Mutations at the interface of a minibinder with a Ferrimonas DUF2492 family protein

The site on this DUF2492 family protein from Ferrimonas mixes two kinds of chemistry: leucine, phenylalanine and methionine side chains lie among lysines, glutamates and an arginine. A binder has to cover the nonpolar surface while leaving the neighboring charges either paired or in water. All structures and outcomes here are computed, so each change in binding is a prediction rather than a measurement.

Target sequence: MSDSIHAHELLNLIGEQSEPLTLEQLQQLTVANFGEAVKFHTCRLEDQNIDQILKFFIKMEKVASQGDGYVLNRGNMCSH

Starting minibinder, 75 residues: SEPYAMQRDGNIIVMKVFEDGSARFSVDDPNGNSDSVTATPDKDDKYILDTTSTALRALSGLTLAELKNEMSPDN

The starting binder meets the target with its first three strands and its C-terminal loop. Each variant is made from, and compared with, the best design so far, called the template.

1. With tyrosine in place of Gln7 and serine in place of both Ile12 and Asp74, predicted affinity decreases sharply. In the template, Gln7 on strand 1 hydrogen-bonds to the backbone of target Glu46, and Ile12 on strand 2 rests against target Leu45 and Phe56. Asp74, in the terminal loop, hydrogen-bonds to target Thr42 and the backbone of Cys43 and Arg44. The variant cannot be placed reliably on the target, and the loss cannot be assigned to any one mutation.

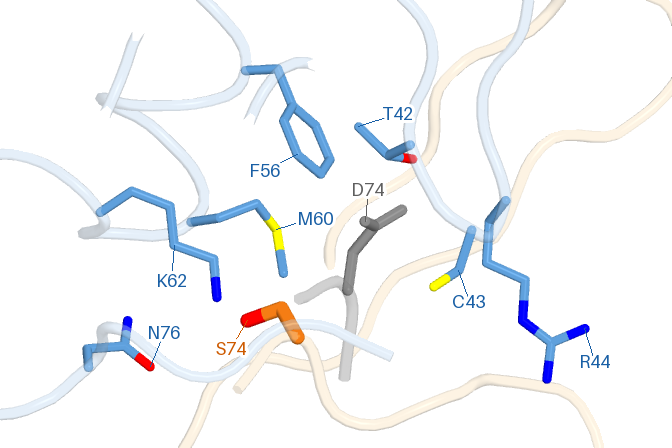
Serine in place of binder Asp74 near target Thr42, Cys43, Arg44 and Lys62, with the old side chain gray, the new one orange and target residues blue. Throughout, dashed lines are the polar contacts of just the one model drawn; the discussion ignores those that don't recur across predictions.

2. Threonine in place of Ser1, with isoleucine in place of both Pro3 and Ala5, is predicted to be strongly deleterious. Ser1 only grazes target Glu61, whereas on strand 1 Pro3 meets target Met60 and Glu61, and Ala5 meets Phe56 and Met60. No dependable binding mode emerges for the variant. Isoleucine is suitably nonpolar, but its branch close to the backbone may fit poorly at one of these positions.

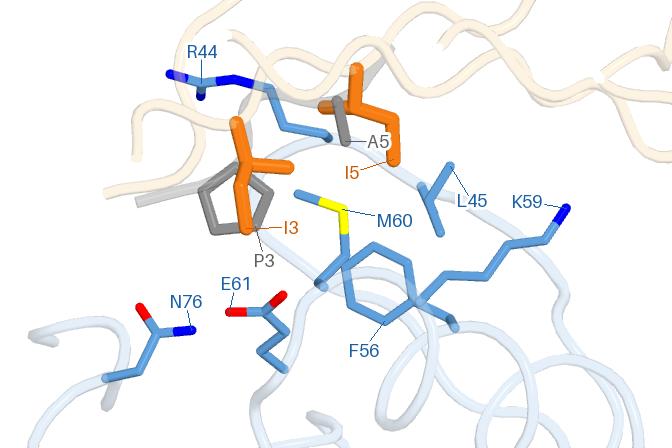
Isoleucine in place of binder Pro3 and Ala5, with target Phe56, Met60 and Glu61.

3. Proline in place of Ser1, arginine in place of Glu70 and histidine in place of Asn75 together decrease predicted affinity. The terminal His75 settles against target Cys43, which asparagine only brushes, while Pro1 and Arg70 make no lasting contact. Binder Lys16 gains a hydrogen bond to the backbone of target Lys59, and binder Pro3 loses touch with target Glu61. These mixed changes do not clearly explain the decrease.

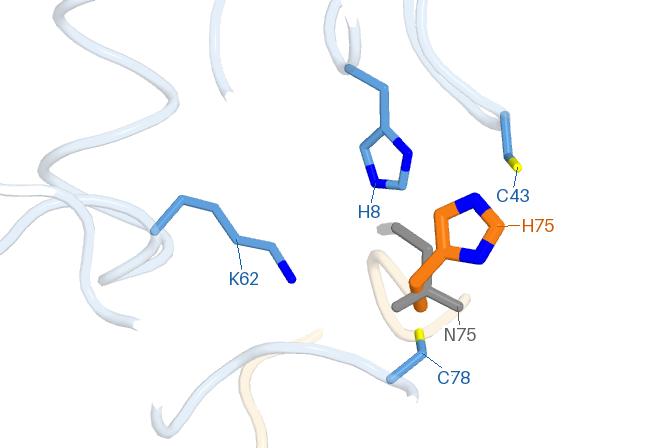
Histidine in place of binder Asn75, with target His8, Cys43, Lys62 and Cys78.

4. Histidine in place of Pro3 and threonine in place of Ile12 are predicted to be deleterious. Both add polarity where the template touches nonpolar target side chains: Met60 at binder position 3, and Leu45 and Phe56 at position 12. The cost of burying polar groups is a plausible cause, although the variant's placement is too uncertain to show its contacts.

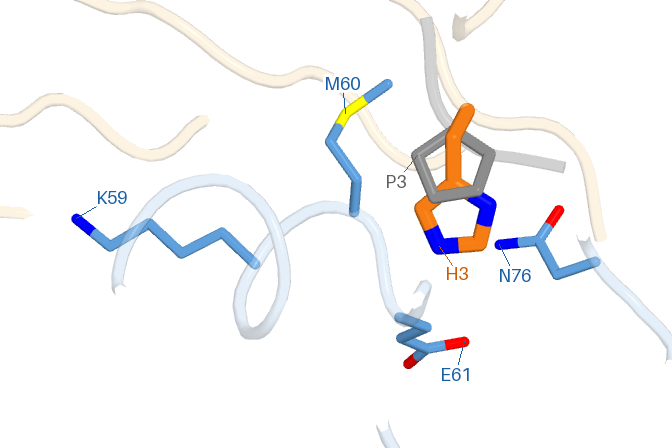
Histidine in place of binder Pro3, with target Lys59, Met60 and Glu61.

5. With phenylalanine in place of Pro3, aspartate in place of Ser36 and valine in place of Asn75, predicted affinity is essentially unchanged. Phe3 keeps proline's target partners, Met60 and Glu61, and Asp36 on strand 4 stays out of the interface. Binder Val75 and Val14 pick up contacts with target Cys43 and Phe56, respectively, without net benefit. The starting design remains the template.

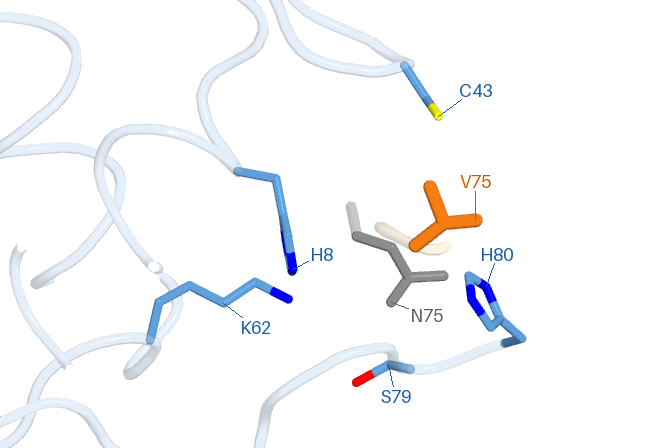
Valine in place of binder Asn75, with target His8, Cys43 and Lys62.

6. With phenylalanine in place of both Pro3 and Ala5, and serine in place of Asn69, predicted affinity increases greatly. Where Ala5 reaches only target Phe56 and Met60, Phe5 also extends to Arg44 and Leu45. Phe3 lies against target Met60 and Glu61, and Ser69 in helix 2 has no persistent partner on the target. The binder shifts, so that its Val14 meets target Phe56, its Asp74 meets Met60 and its Gly32 backbone hydrogen-bonds to Lys55, while its Ile12 leaves Leu45. A ring spanning the nonpolar patch from position 5 is the likeliest explanation, since Phe3 also occurs in the neutral variant 5, but no mutation is isolated. All three are carried forward in the new template.

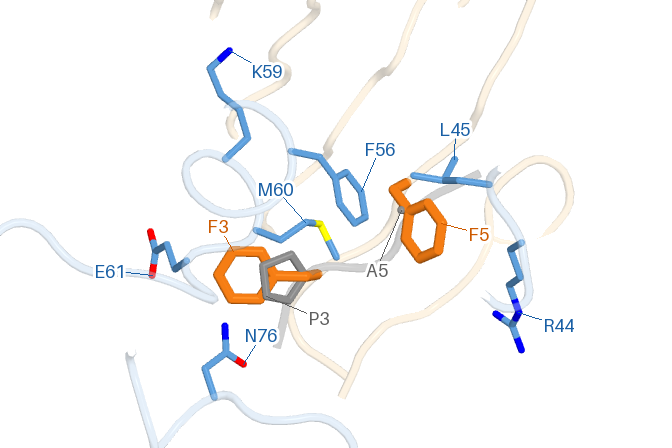
Phenylalanine in place of binder Pro3 and Ala5, with target Arg44, Leu45, Phe56, Met60 and Glu61.

7. Valine in place of Ile12, together with glutamate in place of Ala58, is predicted to be beneficial. In the shifted template, Ile12 touches target Gln48 and Phe56. The shorter valine keeps Phe56 and exchanges the polar Gln48 for Leu45, probably a better match for a hydrocarbon side chain. Position 58 in helix 1 has no stable target contact before or after, though an indirect effect remains possible. This variant becomes the template, with both mutations retained.

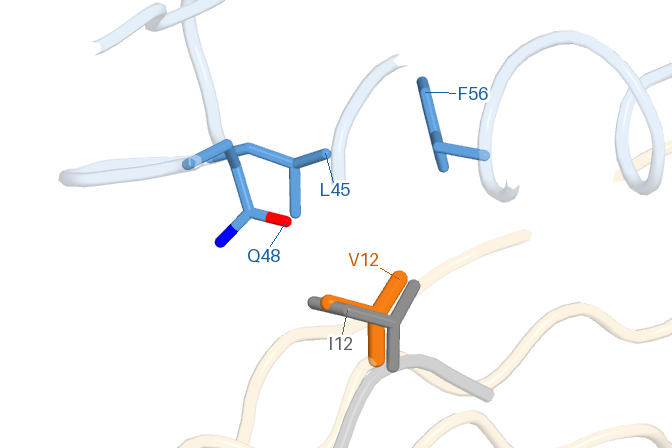
Valine in place of binder Ile12, with target Leu45, Gln48 and Phe56.

8. Valine in place of Ser26, alanine in place of Ser34 and phenylalanine in place of Asn75 bring a large decrease in predicted affinity. Val26 on strand 3 still touches target Lys59, while Ala34 loses a marginal contact with it. Phe75 replaces an unengaged residue and nestles among target Leu11, Thr42, Phe56, Phe57 and Lys62. However, binder Phe5 loses target Leu45, and target Lys55 loses both its packing with binder Asp28 and its hydrogen bond to Gly32. The new terminal contacts may come at the expense of those made by the strands.

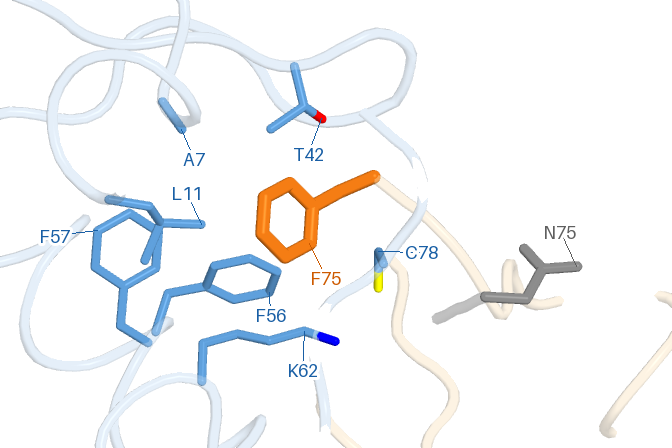
Phenylalanine in place of binder Asn75 among target Leu11, Thr42, Phe56, Phe57 and Lys62, with the old binder superimposed on the new pose.

9. Tyrosine in place of Lys16, lysine in place of Ser26 and leucine in place of Asn75 are predicted to be highly deleterious. The first mutation removes a salt bridge from strand 2 to target Glu61, and the second puts a positive charge beside target Lys59. The third makes an unengaged terminal residue hydrophobic. Poorer charge matching is a reasonable inference, but there is no trustworthy model of the complex to confirm it.

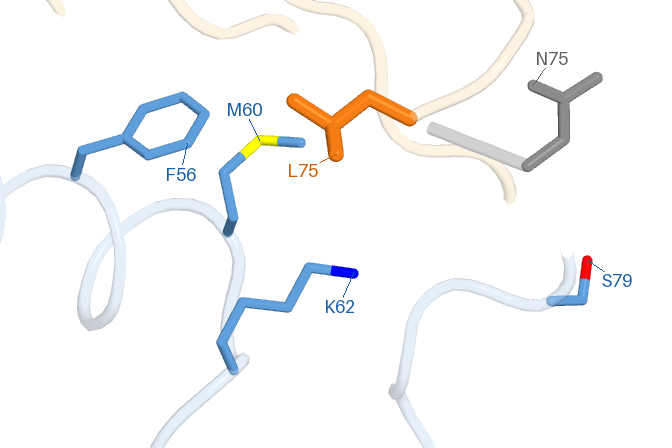
Leucine in place of binder Asn75 near target Phe56, Met60 and Lys62, with the variant superimposed on the template's pose.

10. With histidine in place of Lys16 and tyrosine in place of Pro30, predicted affinity decreases. Histidine, shorter than lysine and mostly uncharged, reduces the salt bridge with target Glu61 to a glancing contact. Loop position 30 only skims target Gln52 with either side chain. The lost ion pair is the visible difference, although removing proline could also loosen the loop.

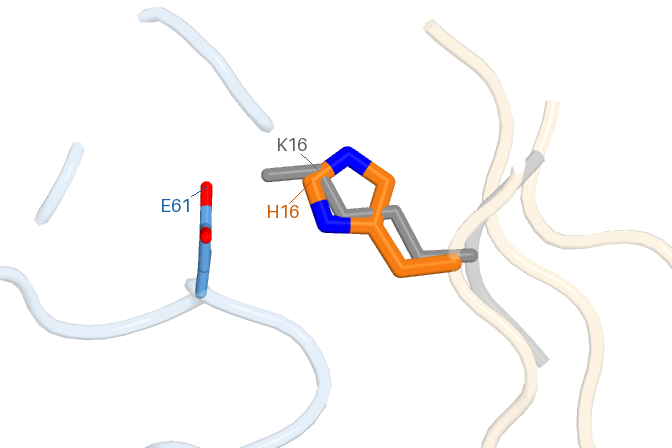
Histidine in place of binder Lys16, with target Glu61.

11. Histidine in place of Phe5, proline in place of Thr54 and arginine in place of Lys68 cause predicted affinity to decrease steeply. His5 retains target Leu45, Phe56 and Met60 but loses Arg44, and it offers the patch a smaller, more polar ring. Positions 54 and 68 lie outside the interface, yet proline within helix 1 may disturb the binder's fold. Either effect could contribute.

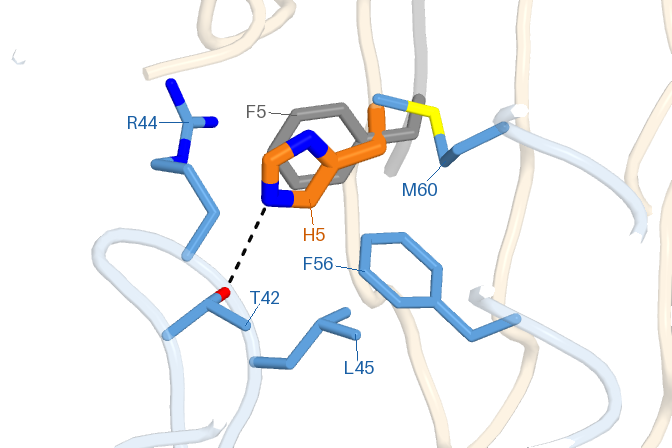
Histidine in place of binder Phe5, with target Arg44, Leu45, Phe56 and Met60.

12. Tyrosine in place of Pro30, now paired with lysine in place of Asp74, is predicted to be severely deleterious. In the template, Pro30 is at the fringe of the interface, while Asp74 touches target Met60 and forms a salt bridge with Lys62. Reversing the charge removes that pairing. The variant adopts no convincing position on the target, however, so the cause could be either mutation or their combination.

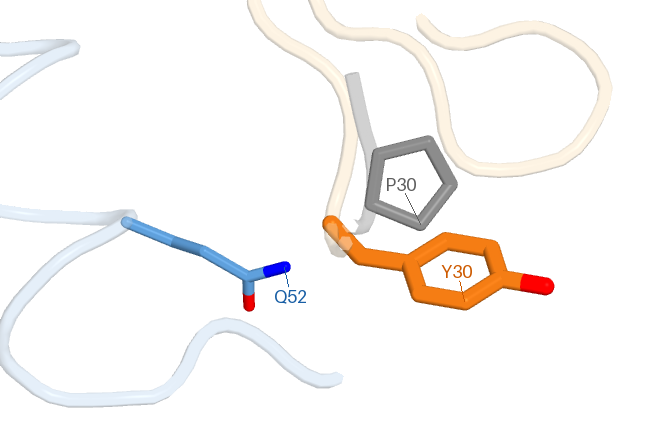
Tyrosine in place of binder Pro30 near target Gln52, with the variant superimposed on the template's pose.

13. With proline in place of Phe5, isoleucine in place of Val12 and valine in place of Thr38, predicted affinity decreases. Pro5 keeps target Arg44, Phe56 and Met60 but falls short of Leu45, and proline generally fits poorly within a strand. Ile12 adds target Gln48 to valine's contacts, and position 38 stays clear of the target. Loss of the ring probably matters, though the return to isoleucine may share responsibility.

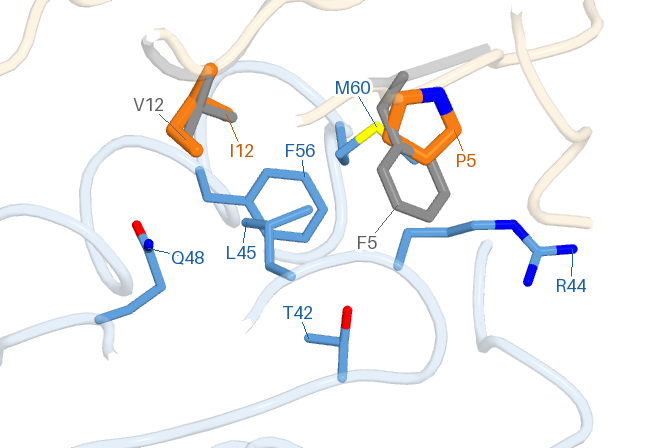
Proline in place of binder Phe5 and isoleucine in place of Val12, with target Arg44, Leu45, Gln48, Phe56 and Met60.

14. Methionine in place of Phe3 and glutamate in place of Gln7 are predicted to be deleterious. Met3 holds on to target Met60 but not Glu61. Glu7 largely withdraws from target Leu45 and loses the hydrogen bond to the Glu46 backbone. Unlike glutamine, charged glutamate cannot donate a hydrogen bond, and it may also be repelled by the acidic target residue.

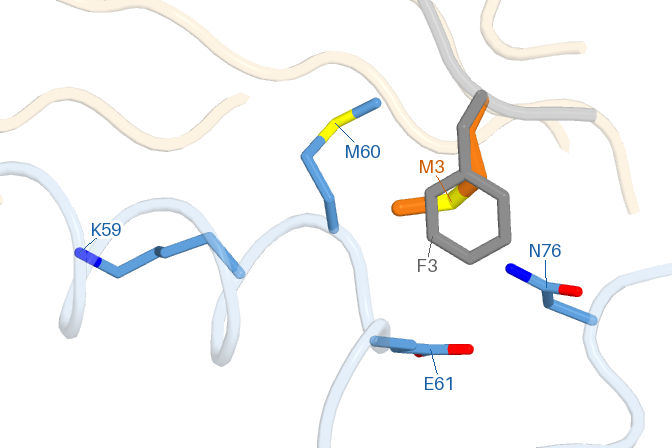
Methionine in place of binder Phe3, with target Lys59, Met60 and Glu61.

15. Leucine in place of Phe3, alanine in place of Ser72 and lysine in place of Asp74 are predicted to be neutral, and the template stands. Leu3 preserves contact with target Met60 and Glu61. Ala72 still leans on target Arg44 without serine's hydrogen bond. Lys74 gives up the salt bridge but hydrogen-bonds to target Asn76 and, through its backbone, to Lys62. Elsewhere, binder Asn75 meets target Cys78, while binder Val14 and Asp28 lose their packing with target Phe56 and Lys55. The terminal loop appears able to change partners, which suggests that Lys74 alone does not explain variant 12.

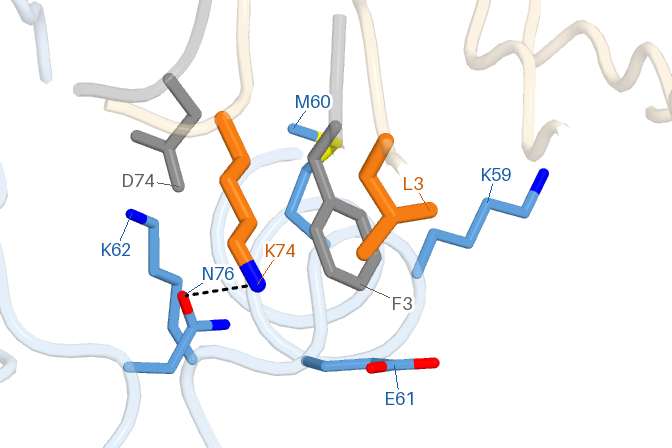
Leucine in place of binder Phe3 and lysine in place of Asp74, with target Met60, Glu61, Lys62 and Asn76.

16. With glutamate in place of Gln7 and arginine in place of Lys16, predicted affinity decreases. Arg16 maintains the salt bridge to target Glu61. Glu7 stays against target Leu45 this time, but again lacks the bond to the Glu46 backbone. That loss, shared with variant 14, points to a role for the glutamine amide, although Glu7 is not tested alone.

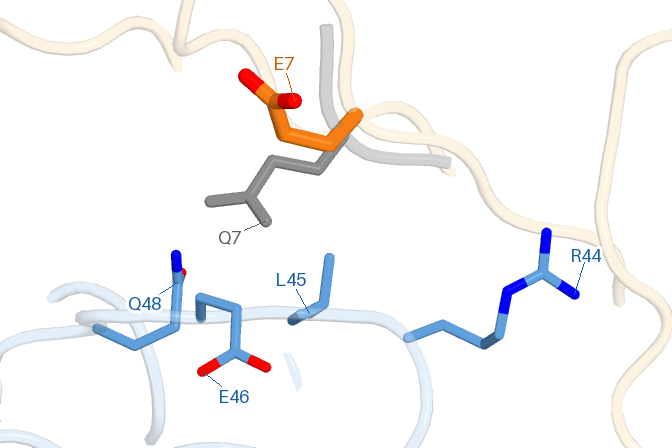
Glutamate in place of binder Gln7, with target Arg44, Leu45, Glu46 and Gln48.

17. Leucine in place of Tyr4 and tyrosine in place of Phe5 leave predicted affinity about the same, and neither is kept. Position 4 makes only faint contact with target Met60 in both designs. Tyr5 retains all of phenylalanine's partners and adds a hydrogen bond to target Thr42, which may merely repay the cost of taking its hydroxyl out of water.

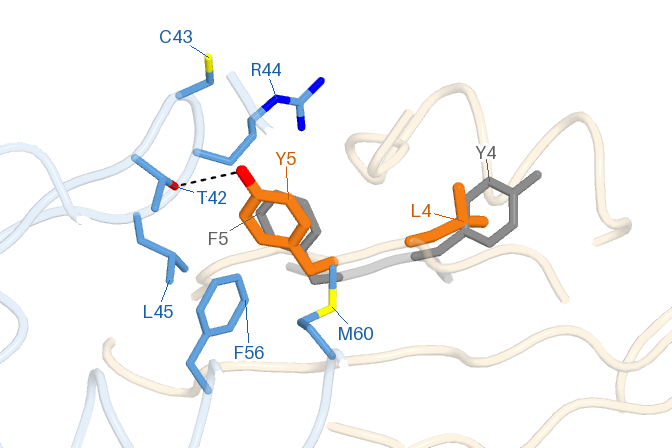
Leucine in place of binder Tyr4 and tyrosine in place of Phe5, with target Thr42, Arg44, Leu45, Phe56 and Met60.

The best design overall is variant 7, which differs from the start by Phe3, Phe5, Val12, Glu58 and Ser69. Its interface is modelled with confidence, and its predicted affinity is far above that of the starting binder.

Final sequence: SEFYFMQRDGNVIVMKVFEDGSARFSVDDPNGNSDSVTATPDKDDKYILDTTSTALRELSGLTLAELKSEMSPDN

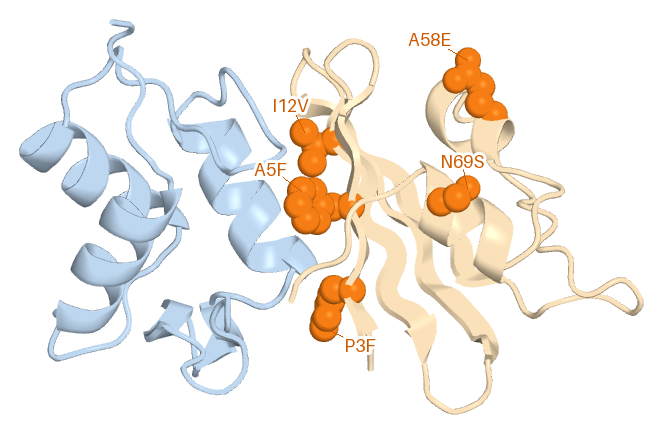
The whole final complex, with the target pale blue, the binder pale orange and side chains that differ from the start as orange spheres.

For this target, the predictions favor a nonpolar strand face covering target Leu45, Phe56 and Met60. At its center, binder position 5 does best with phenylalanine or tyrosine. Phenylalanine or leucine suits position 3, and compact valines at 12 and 14 complete the surface. Around it, the favored binder has Gln7 bonded to the backbone of target Glu46, a positive side chain at 16 opposite target Glu61, and Asp28 beside target Lys55 and Lys59. Because the mutations come in groups, these preferences are inferences, and those for Val14 and Asp28 rest on contacts alone.

The predictions disfavor variants with histidine, proline or isoleucine at binder position 5, polar residues at 12, glutamate at 7, or no positive charge at 16. The terminal loop can tolerate change at 72 and 74, but added contacts from position 75 bring no predicted gain, and a bulky group there is best avoided if it displaces the strands' own contacts.